Shaping a nanobody against a PTS sugar transporter subunit IIA

The target is PTS sugar transporter subunit IIA from Clostridium innocuum: MKDKEEILDIICRNAIEKYKLDDEFLEVIKAREQITSSYFGNCIAVPHPLTPFSDETFVSLGVLKKPIAWDKNHNVRVVMLVSIEKNNPKAFQFWYYMSTFVRNEELLQNFFKKTSFLRFTEILKISLEKDFD

The starting nanobody, numbered sequentially along its chain, is: QVQLVESGGGLVQPGGSLRLSCAASRSISSIDGAGWYRQAPGKERESVASHWTGGYTSYADSVKGRFTISRDNAKNTVYLQMNSLKPEDTAVYYCTTLRYRNLGFSWGQGTQVTVSS

This is the structural model for those sequences.
Amino acid sequence: MKDKEEILDIICRNAIEKYKLDDEFLEVIKAREQITSSYFGNCIAVPHPLTPFSDETFVSLGVLKKPIAWDKNHNVRVVMLVSIEKNNPKAFQFWYYMSTFVRNEELLQNFFKKTSFLRFTEILKISLEKDFD
Amino acid sequence: QVQLVESGGGLVQPGGSLRLSCAASRSISSIDGAGWYRQAPGKERESVASHWTGGYTSYADSVKGRFTISRDNAKNTVYLQMNSLKPEDTAVYYCTTLRYRNLGFSWGQGTQVTVSS
């Protein structure tokens, strides 16, 4: 069974290759995780760097077959690695969308039913429009 | 939930300066981010400036070099120093704060900034 450290290694190394990140990215994510757990609720963890690290904003998704321990009190089934690009003017809106998404069980059920980047972005847009109306 | 109250807006001539304040109802020393947004009539609300744990700041391209975000944990206040103001900066300015874990995300009521001759 893979543990938290192995999962972080896998998802971060995949992101480093895909987004051509400096190898230091993994250690930046681990350093942030050691400050406090990135558990956001509903069996979802959102590892992220403390300060912007990448040239692009991205989300890398890991869906686990069975829950793993993420911190003392919580198990996770979904790991959403987030990196928001330097100087992104929508960083607060992104984190607000993330909090809305992880708290909404209907949106989560839809996400798990059909897992795709296009569907994920569509769900986030719907959440934004309700919050600003 | 943190209550936020913005102040310091007003009418100012082009080239002038204003300092906006955002008073928080609780300690802000433990927040992960603080930011300023603005909304002009008929436009979408846009991010202006943000300040993050670790000292990172980010600015919209249209305000870089003119606006400075800062925070004073002892006063539970976030500031936006606005210099070299332009008519395009006319908007209602909103303060926000963010905690990643158990997210508390709130808007104040805003403060009007009008830049006009």

All structures and binding outcomes here come from a model, and none is measured.

What does Y56K+S58R+L98F+R101P do to the nanobody? Its Tyr56 touches target Thr51, Pro52 and Asn87, Ser58 grazes Asn87 and Asn88, Leu98 meets Phe92 and Trp95, and Arg101 hydrogen-bonds to Thr36. The step is a predicted loss. The model cannot place the variant reliably, so no mutation can be singled out.

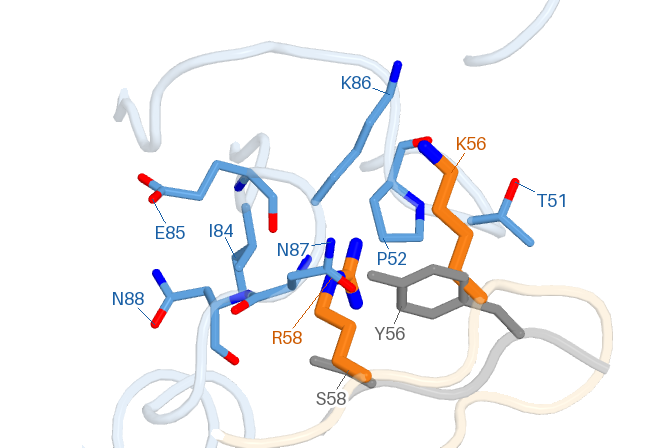
Y56K+S58R overlaid on the earlier pose near target Thr51, Pro52 and Asn87, with old side chains gray, new ones orange and target residues blue. In every panel, a dashed line is a polar contact in that particular model; the text goes by what most predictions agree on, which may be fewer bonds.

How does L98Y fare alone, replacing the CDR3 leucine against target Phe92 and Trp95? It is predicted to be deleterious. No dependable pose emerges; perhaps the ring fits poorly in these surroundings.

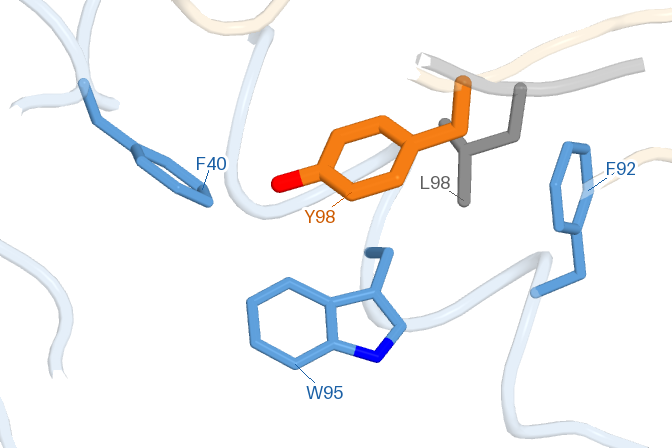
L98Y beside target Phe40, Phe92 and Trp95.

What about I31Y+G35N+T53Y+Y100H? In CDR1, Ile31 has no stable contact and Gly35 skims target Phe92. Binder Thr53 touches Leu50, and Tyr100 meets Phe40, His48 and Trp95. The result is a large predicted gain, and this becomes the running best. Tyr31 now covers target Ile35 and Leu50, Asn35 meets Phe92, Tyr53 spans Leu50 and Thr51, and the His100 backbone hydrogen-bonds to Arg32. Burying more nonpolar surface probably helps, though the mutations share the credit.

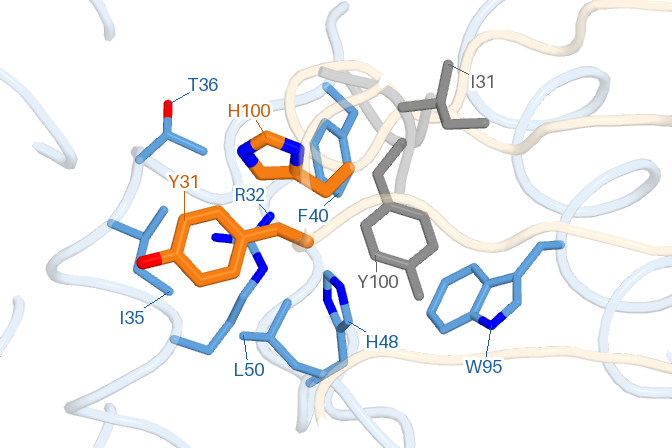
Y100H+I31Y near target Arg32, Ile35, His48 and Leu50.

Where does A34S+Y53I lead, given that binder Ala34 brushes target Phe92 and Tyr53 lies on Leu50 and Thr51? By the model, this variant is far less likely to bind. Its placement is uncertain, and losing the ring over target Leu50 is one possible cause.

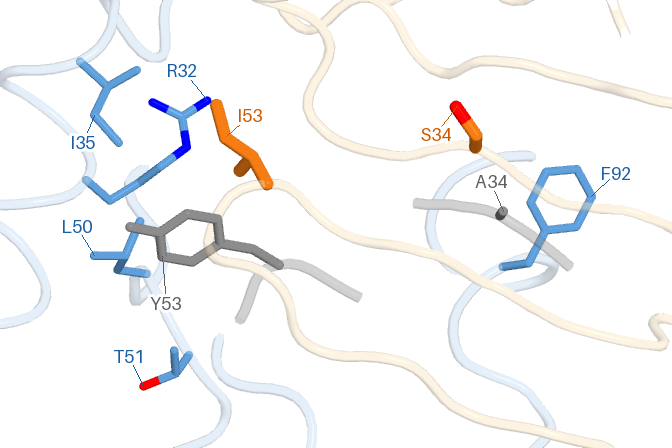
Y53I+A34S near target Leu50, Thr51 and Phe92.

And G33L+Y56R+L98W+L103V? Binder Gly33 grazes target Phe92, Tyr56 touches Pro52, Lys86 and Asn87, Leu98 meets Phe92 and Trp95, and Leu103 contacts Phe40, Trp95 and Ser99. A large loss is predicted. With no trustworthy pose, crowding around target Phe92 is only a guess.

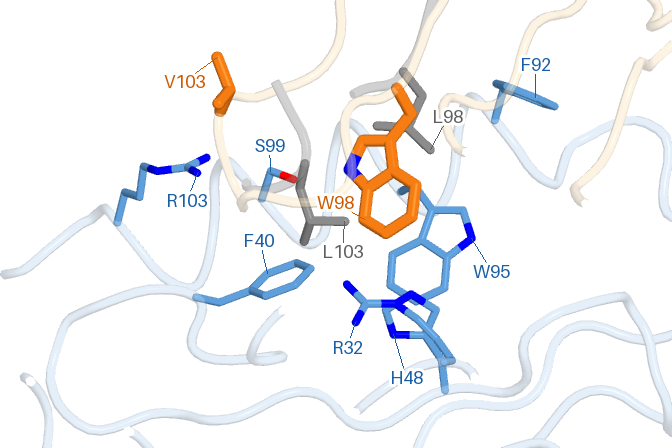
L98W+L103V near target Phe40, Phe92, Trp95 and Ser99.

What happens with S58L+L98Y, where binder Ser58 rests on target Asn87 and Leu98 on Phe92 and Trp95? The pair is predicted to be beneficial and is carried forward. Both new residues keep those partners, and binder Trp107 picks up target Tyr96. L98Y alone was a predicted loss in the starting design, so its effect may depend on the intervening mutations, or Leu58 may supply the gain.

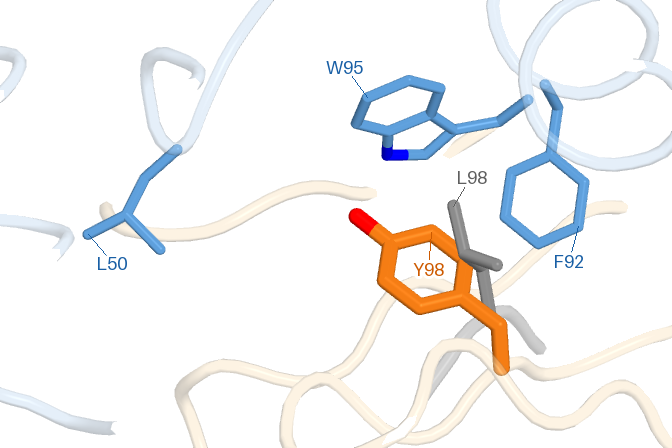
L98Y beside target Leu50, Phe92 and Trp95.

How much does one methyl group matter in G33A, where the glycine hardly reaches target Phe92? The model gives a predicted gain, and Ala33 joins the running best. It sits against Phe92, while side-chain hydrogen bonds appear from binder Tyr98 to target His48, His100 to Arg32, and Tyr56 to Asn87. The methyl probably fills a small gap, and alanine may also steady the loop.

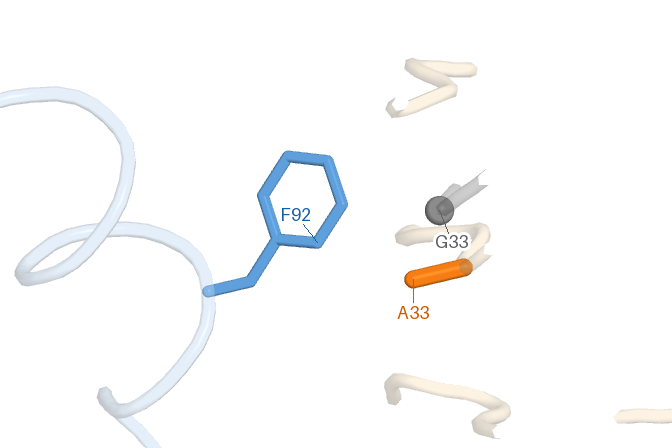
G33A beside target Phe92.

What follows from N35G+Y53I+Y98L+H100L? Binder Asn35 touches target Phe92, Tyr53 covers Leu50, Tyr98 bonds to His48 beside Phe92 and Trp95, and His100 engages Arg32, Ile35 and Leu50. This is predicted to be strongly deleterious. The pose shifts, Leu100 turns to target Phe40 and Trp95, and Tyr31 leaves Ile35 and Leu50. The leucines cannot make the old side-chain hydrogen bonds, and a new salt bridge from binder Asp32 to target Arg32 apparently cannot compensate.

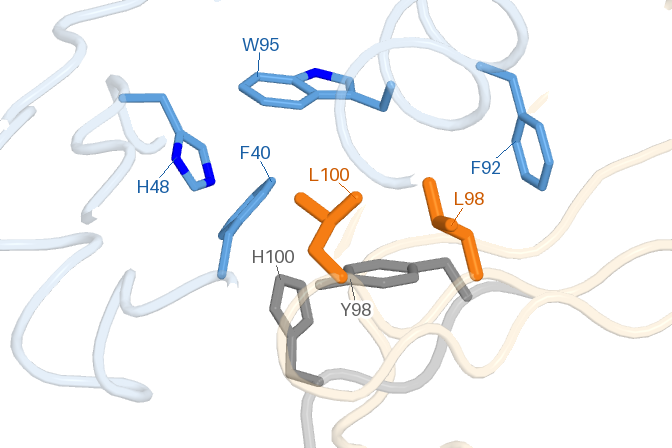
H100L+Y98L near target Phe40, His48, Phe92 and Trp95, with the old binder overlaid on the new pose.

Consider Y56I+L103E: what happens when binder Tyr56, on target Pro52 and Asn87, changes along with Leu103, on Thr36, Ser38, Phe40 and Arg103? The predicted loss is large. Ile56 touches only target Thr51, and Glu103 scarcely reaches Arg103. Giving up hydrogen bonds and nonpolar packing without gaining a salt bridge plausibly explains it.

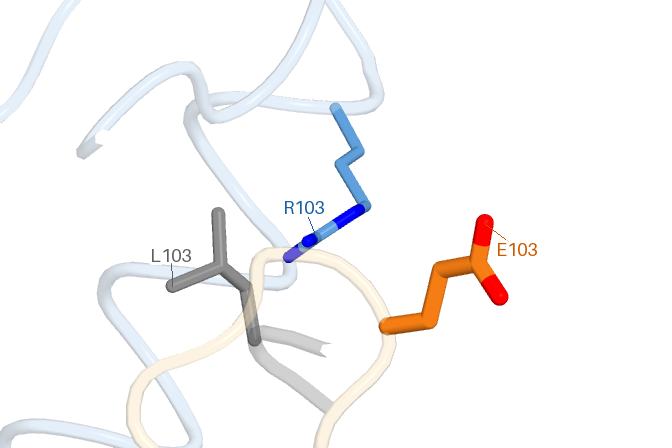
L103E near target Arg103, with the old binder overlaid on the new pose.

How about A33L+A34V+W52F+L58Y? Binder Ala33 touches target Phe92, Ala34 grazes it, Trp52 spans Thr51, Pro52, Ala91 and Phe92, and Leu58 meets Asn87. Binding becomes much less likely, by the model. Tyr58 adds target Asn88 and Pro89, but Phe52 misses Ala91 and Phe92, and the Tyr98 bond to His48 disappears. The smaller ring may leave a gap, or Leu33 may push its neighbours aside.

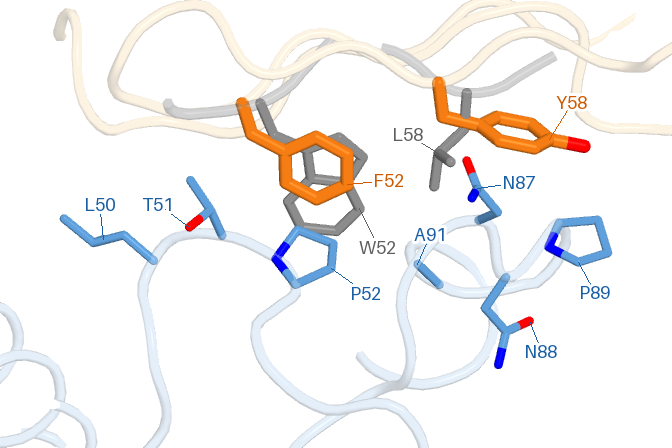
W52F+L58Y near target Thr51, Pro52, Asn87, Pro89 and Ala91.

What does Y31W+F105Y bring, with binder Tyr31 on target Ile35 and Leu50, and Phe105 among Phe92, Trp95, Tyr96 and Ser99? It brings a large predicted loss. Trp31 keeps the same partners, whereas Tyr105 loses target Trp95 and Ser99. The added hydroxyl may suit this aromatic patch poorly, although Trp31 could also contribute.

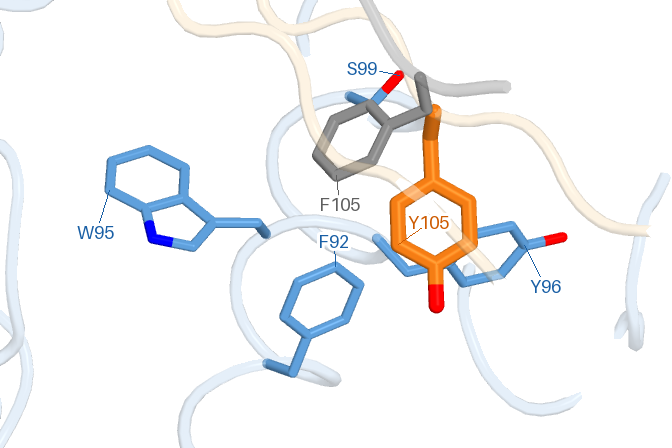
F105Y among target Phe92, Trp95, Tyr96 and Ser99.

What of S50G+Y53L+Y98K+H100Q? Binder Ser50 skims target Phe92, Tyr53 covers Leu50, Tyr98 meets His48, Phe92 and Trp95, and His100 holds Arg32, Ile35 and Leu50. The model predicts a strongly deleterious effect. Gln100 bonds to target Arg32 and His48 but loses Ile35, and Lys98 brings a charge beside Phe92 and Trp95. Hydrogen bonds alone seem not to replace the rings.

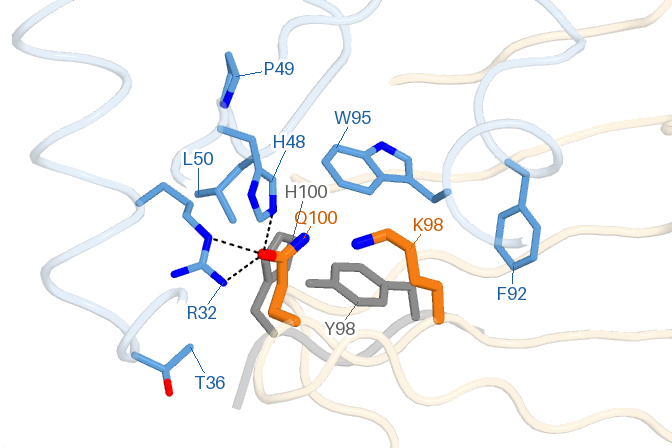
H100Q+Y98K near target Arg32, His48, Phe92 and Trp95.

And if the step is N35G+L58A+Y98L+H100L? Binder Asn35 touches target Phe92 and Leu58 touches Asn87, while Tyr98 and His100 bond to His48 and Arg32. A large predicted loss results. The leucines still pack, but both side-chain hydrogen bonds vanish and Gly35 hardly reaches target Phe92. Nonpolar bulk appears insufficient here, though no mutation is isolated.

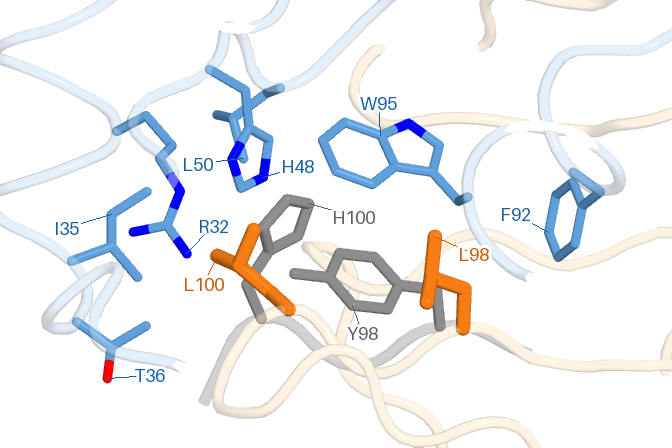
H100L+Y98L near target Arg32, Ile35, His48 and Phe92.

How does Y31F+Y53G turn out, when both binder tyrosines touch target Leu50 and Tyr31 also meets Ile35? The variant is less likely to bind, by the model. Phe31 preserves its contacts while Gly53 only brushes target Leu50 and Thr51, making the missing ring the likelier cause.

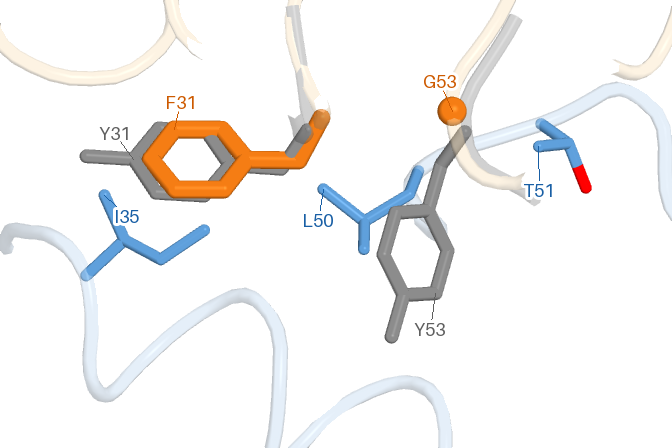
Y31F+Y53G near target Ile35, Leu50 and Thr51.

What comes of L58Q+T96W, replacing the binder's contacts with target Asn87 and Phe92 respectively? It is predicted to be deleterious. Gln58 bonds to the target Asn88 backbone and Trp96 reaches Phe92, Gln93 and Tyr96, but framework Tyr37 loses Phe92 and Tyr56 loses a bond to Asn87. The new contacts may simply displace better ones.

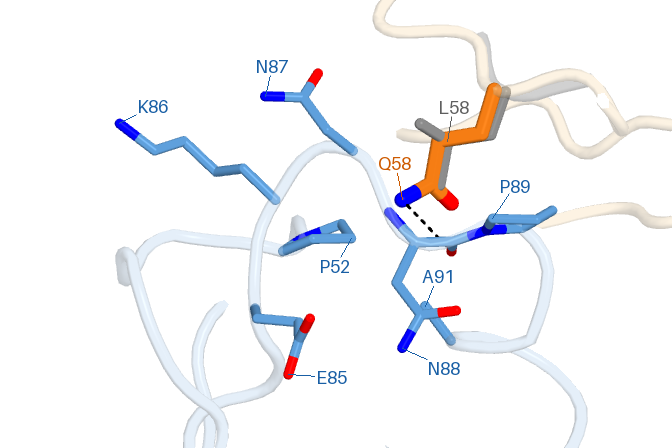
L58Q near target Asn87, Asn88 and Pro89.

What about Y59F+F105Y, with binder Tyr59 grazing target Pro89 and Phe105 against Phe92, Trp95, Tyr96 and Ser99? The model predicts a large loss. Phe59 stays peripheral, Tyr105 loses target Ser99, and His100 lets go of Arg32. F105Y has now featured in two predicted losses, which makes it suspect without isolating it.

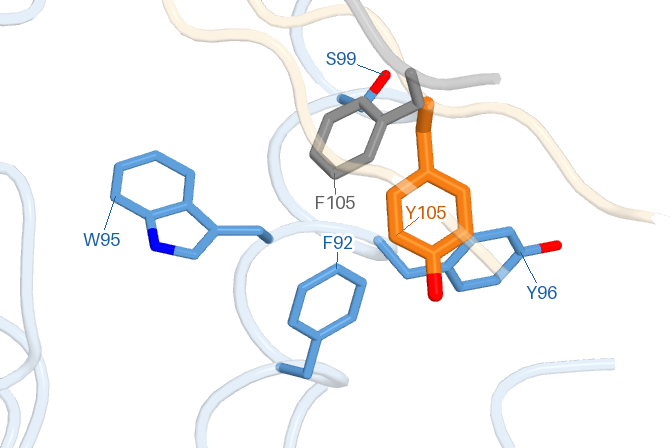
F105Y beside target Phe92, Trp95, Tyr96 and Ser99.

What does Y53P do on its own, at the CDR2 contact with target Leu50? It gives a predicted loss. Pro53 touches target Leu50 and Thr51, so the contacts alone do not explain the result.

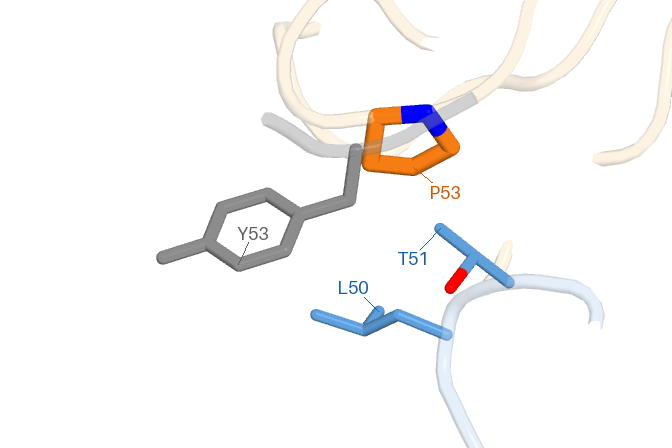
Y53P beside target Leu50 and Thr51.

And Y53T, which returns that same contact with target Leu50 to its starting residue? It is predicted to be strongly deleterious. The model finds no reliable pose, which suggests that this design depends on the tyrosine. Size is not the whole story, since the variant with glycine loses less.

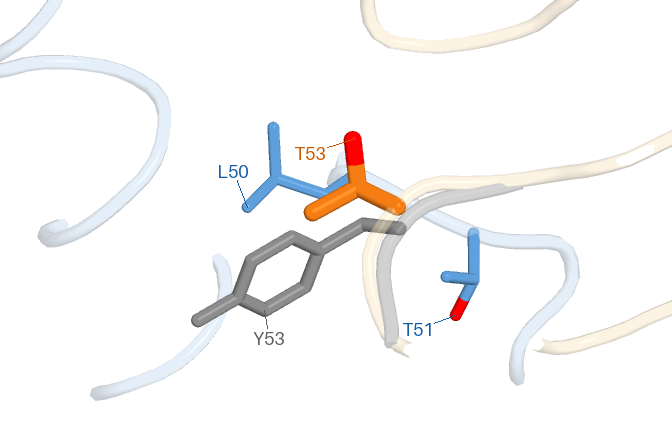
Y53T overlaid on the earlier pose beside target Leu50 and Thr51.

The overall best, a large predicted gain over the start, carries I31Y+G33A+G35N+T53Y+S58L+L98Y+Y100H: QVQLVESGGGLVQPGGSLRLSCAASRSISSYDAANWYRQAPGKERESVASHWYGGYTLYADSVKGRFTISRDNAKNTVYLQMNSLKPEDTAVYYCTTYRHRNLGFSWGQGTQVTVSS

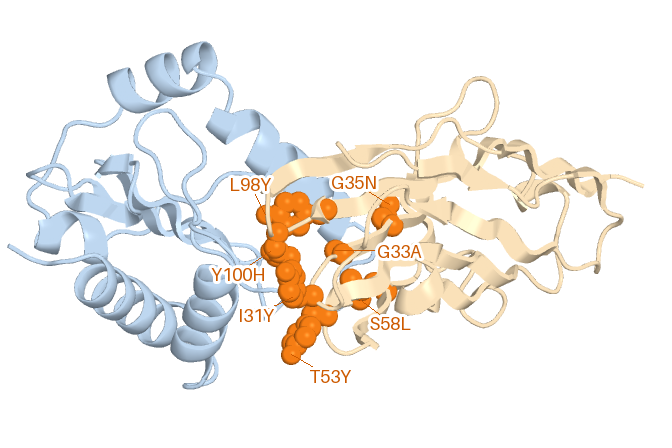
The final complex, with the target pale blue, the binder pale orange and the mutated side chains as orange spheres.

So what does this target want? The predictions favor surrounding its Phe92 with small binder residues (Ala33, Asn35, Thr96) and rings (Tyr37, Trp52, Tyr98, Phe105), with the last two also covering target Trp95. They favor aromatic residues at binder positions 31 and 53 over target Leu50, and Leu103 against target Phe40. At the polar edges they favor rings that also hydrogen-bond: binder Tyr56 to target Asn87, Tyr98 to His48, and His100 to Arg32.

The predictions argue against replacing binder Tyr53 and, less firmly because the mutations come in groups, against charges at 56, 98 or 103, leucine at 33 or 100, a smaller ring at 52, and a hydroxyl on Phe105. Only the predicted effects of Ala33 and Tyr53 in this design rest on single mutations.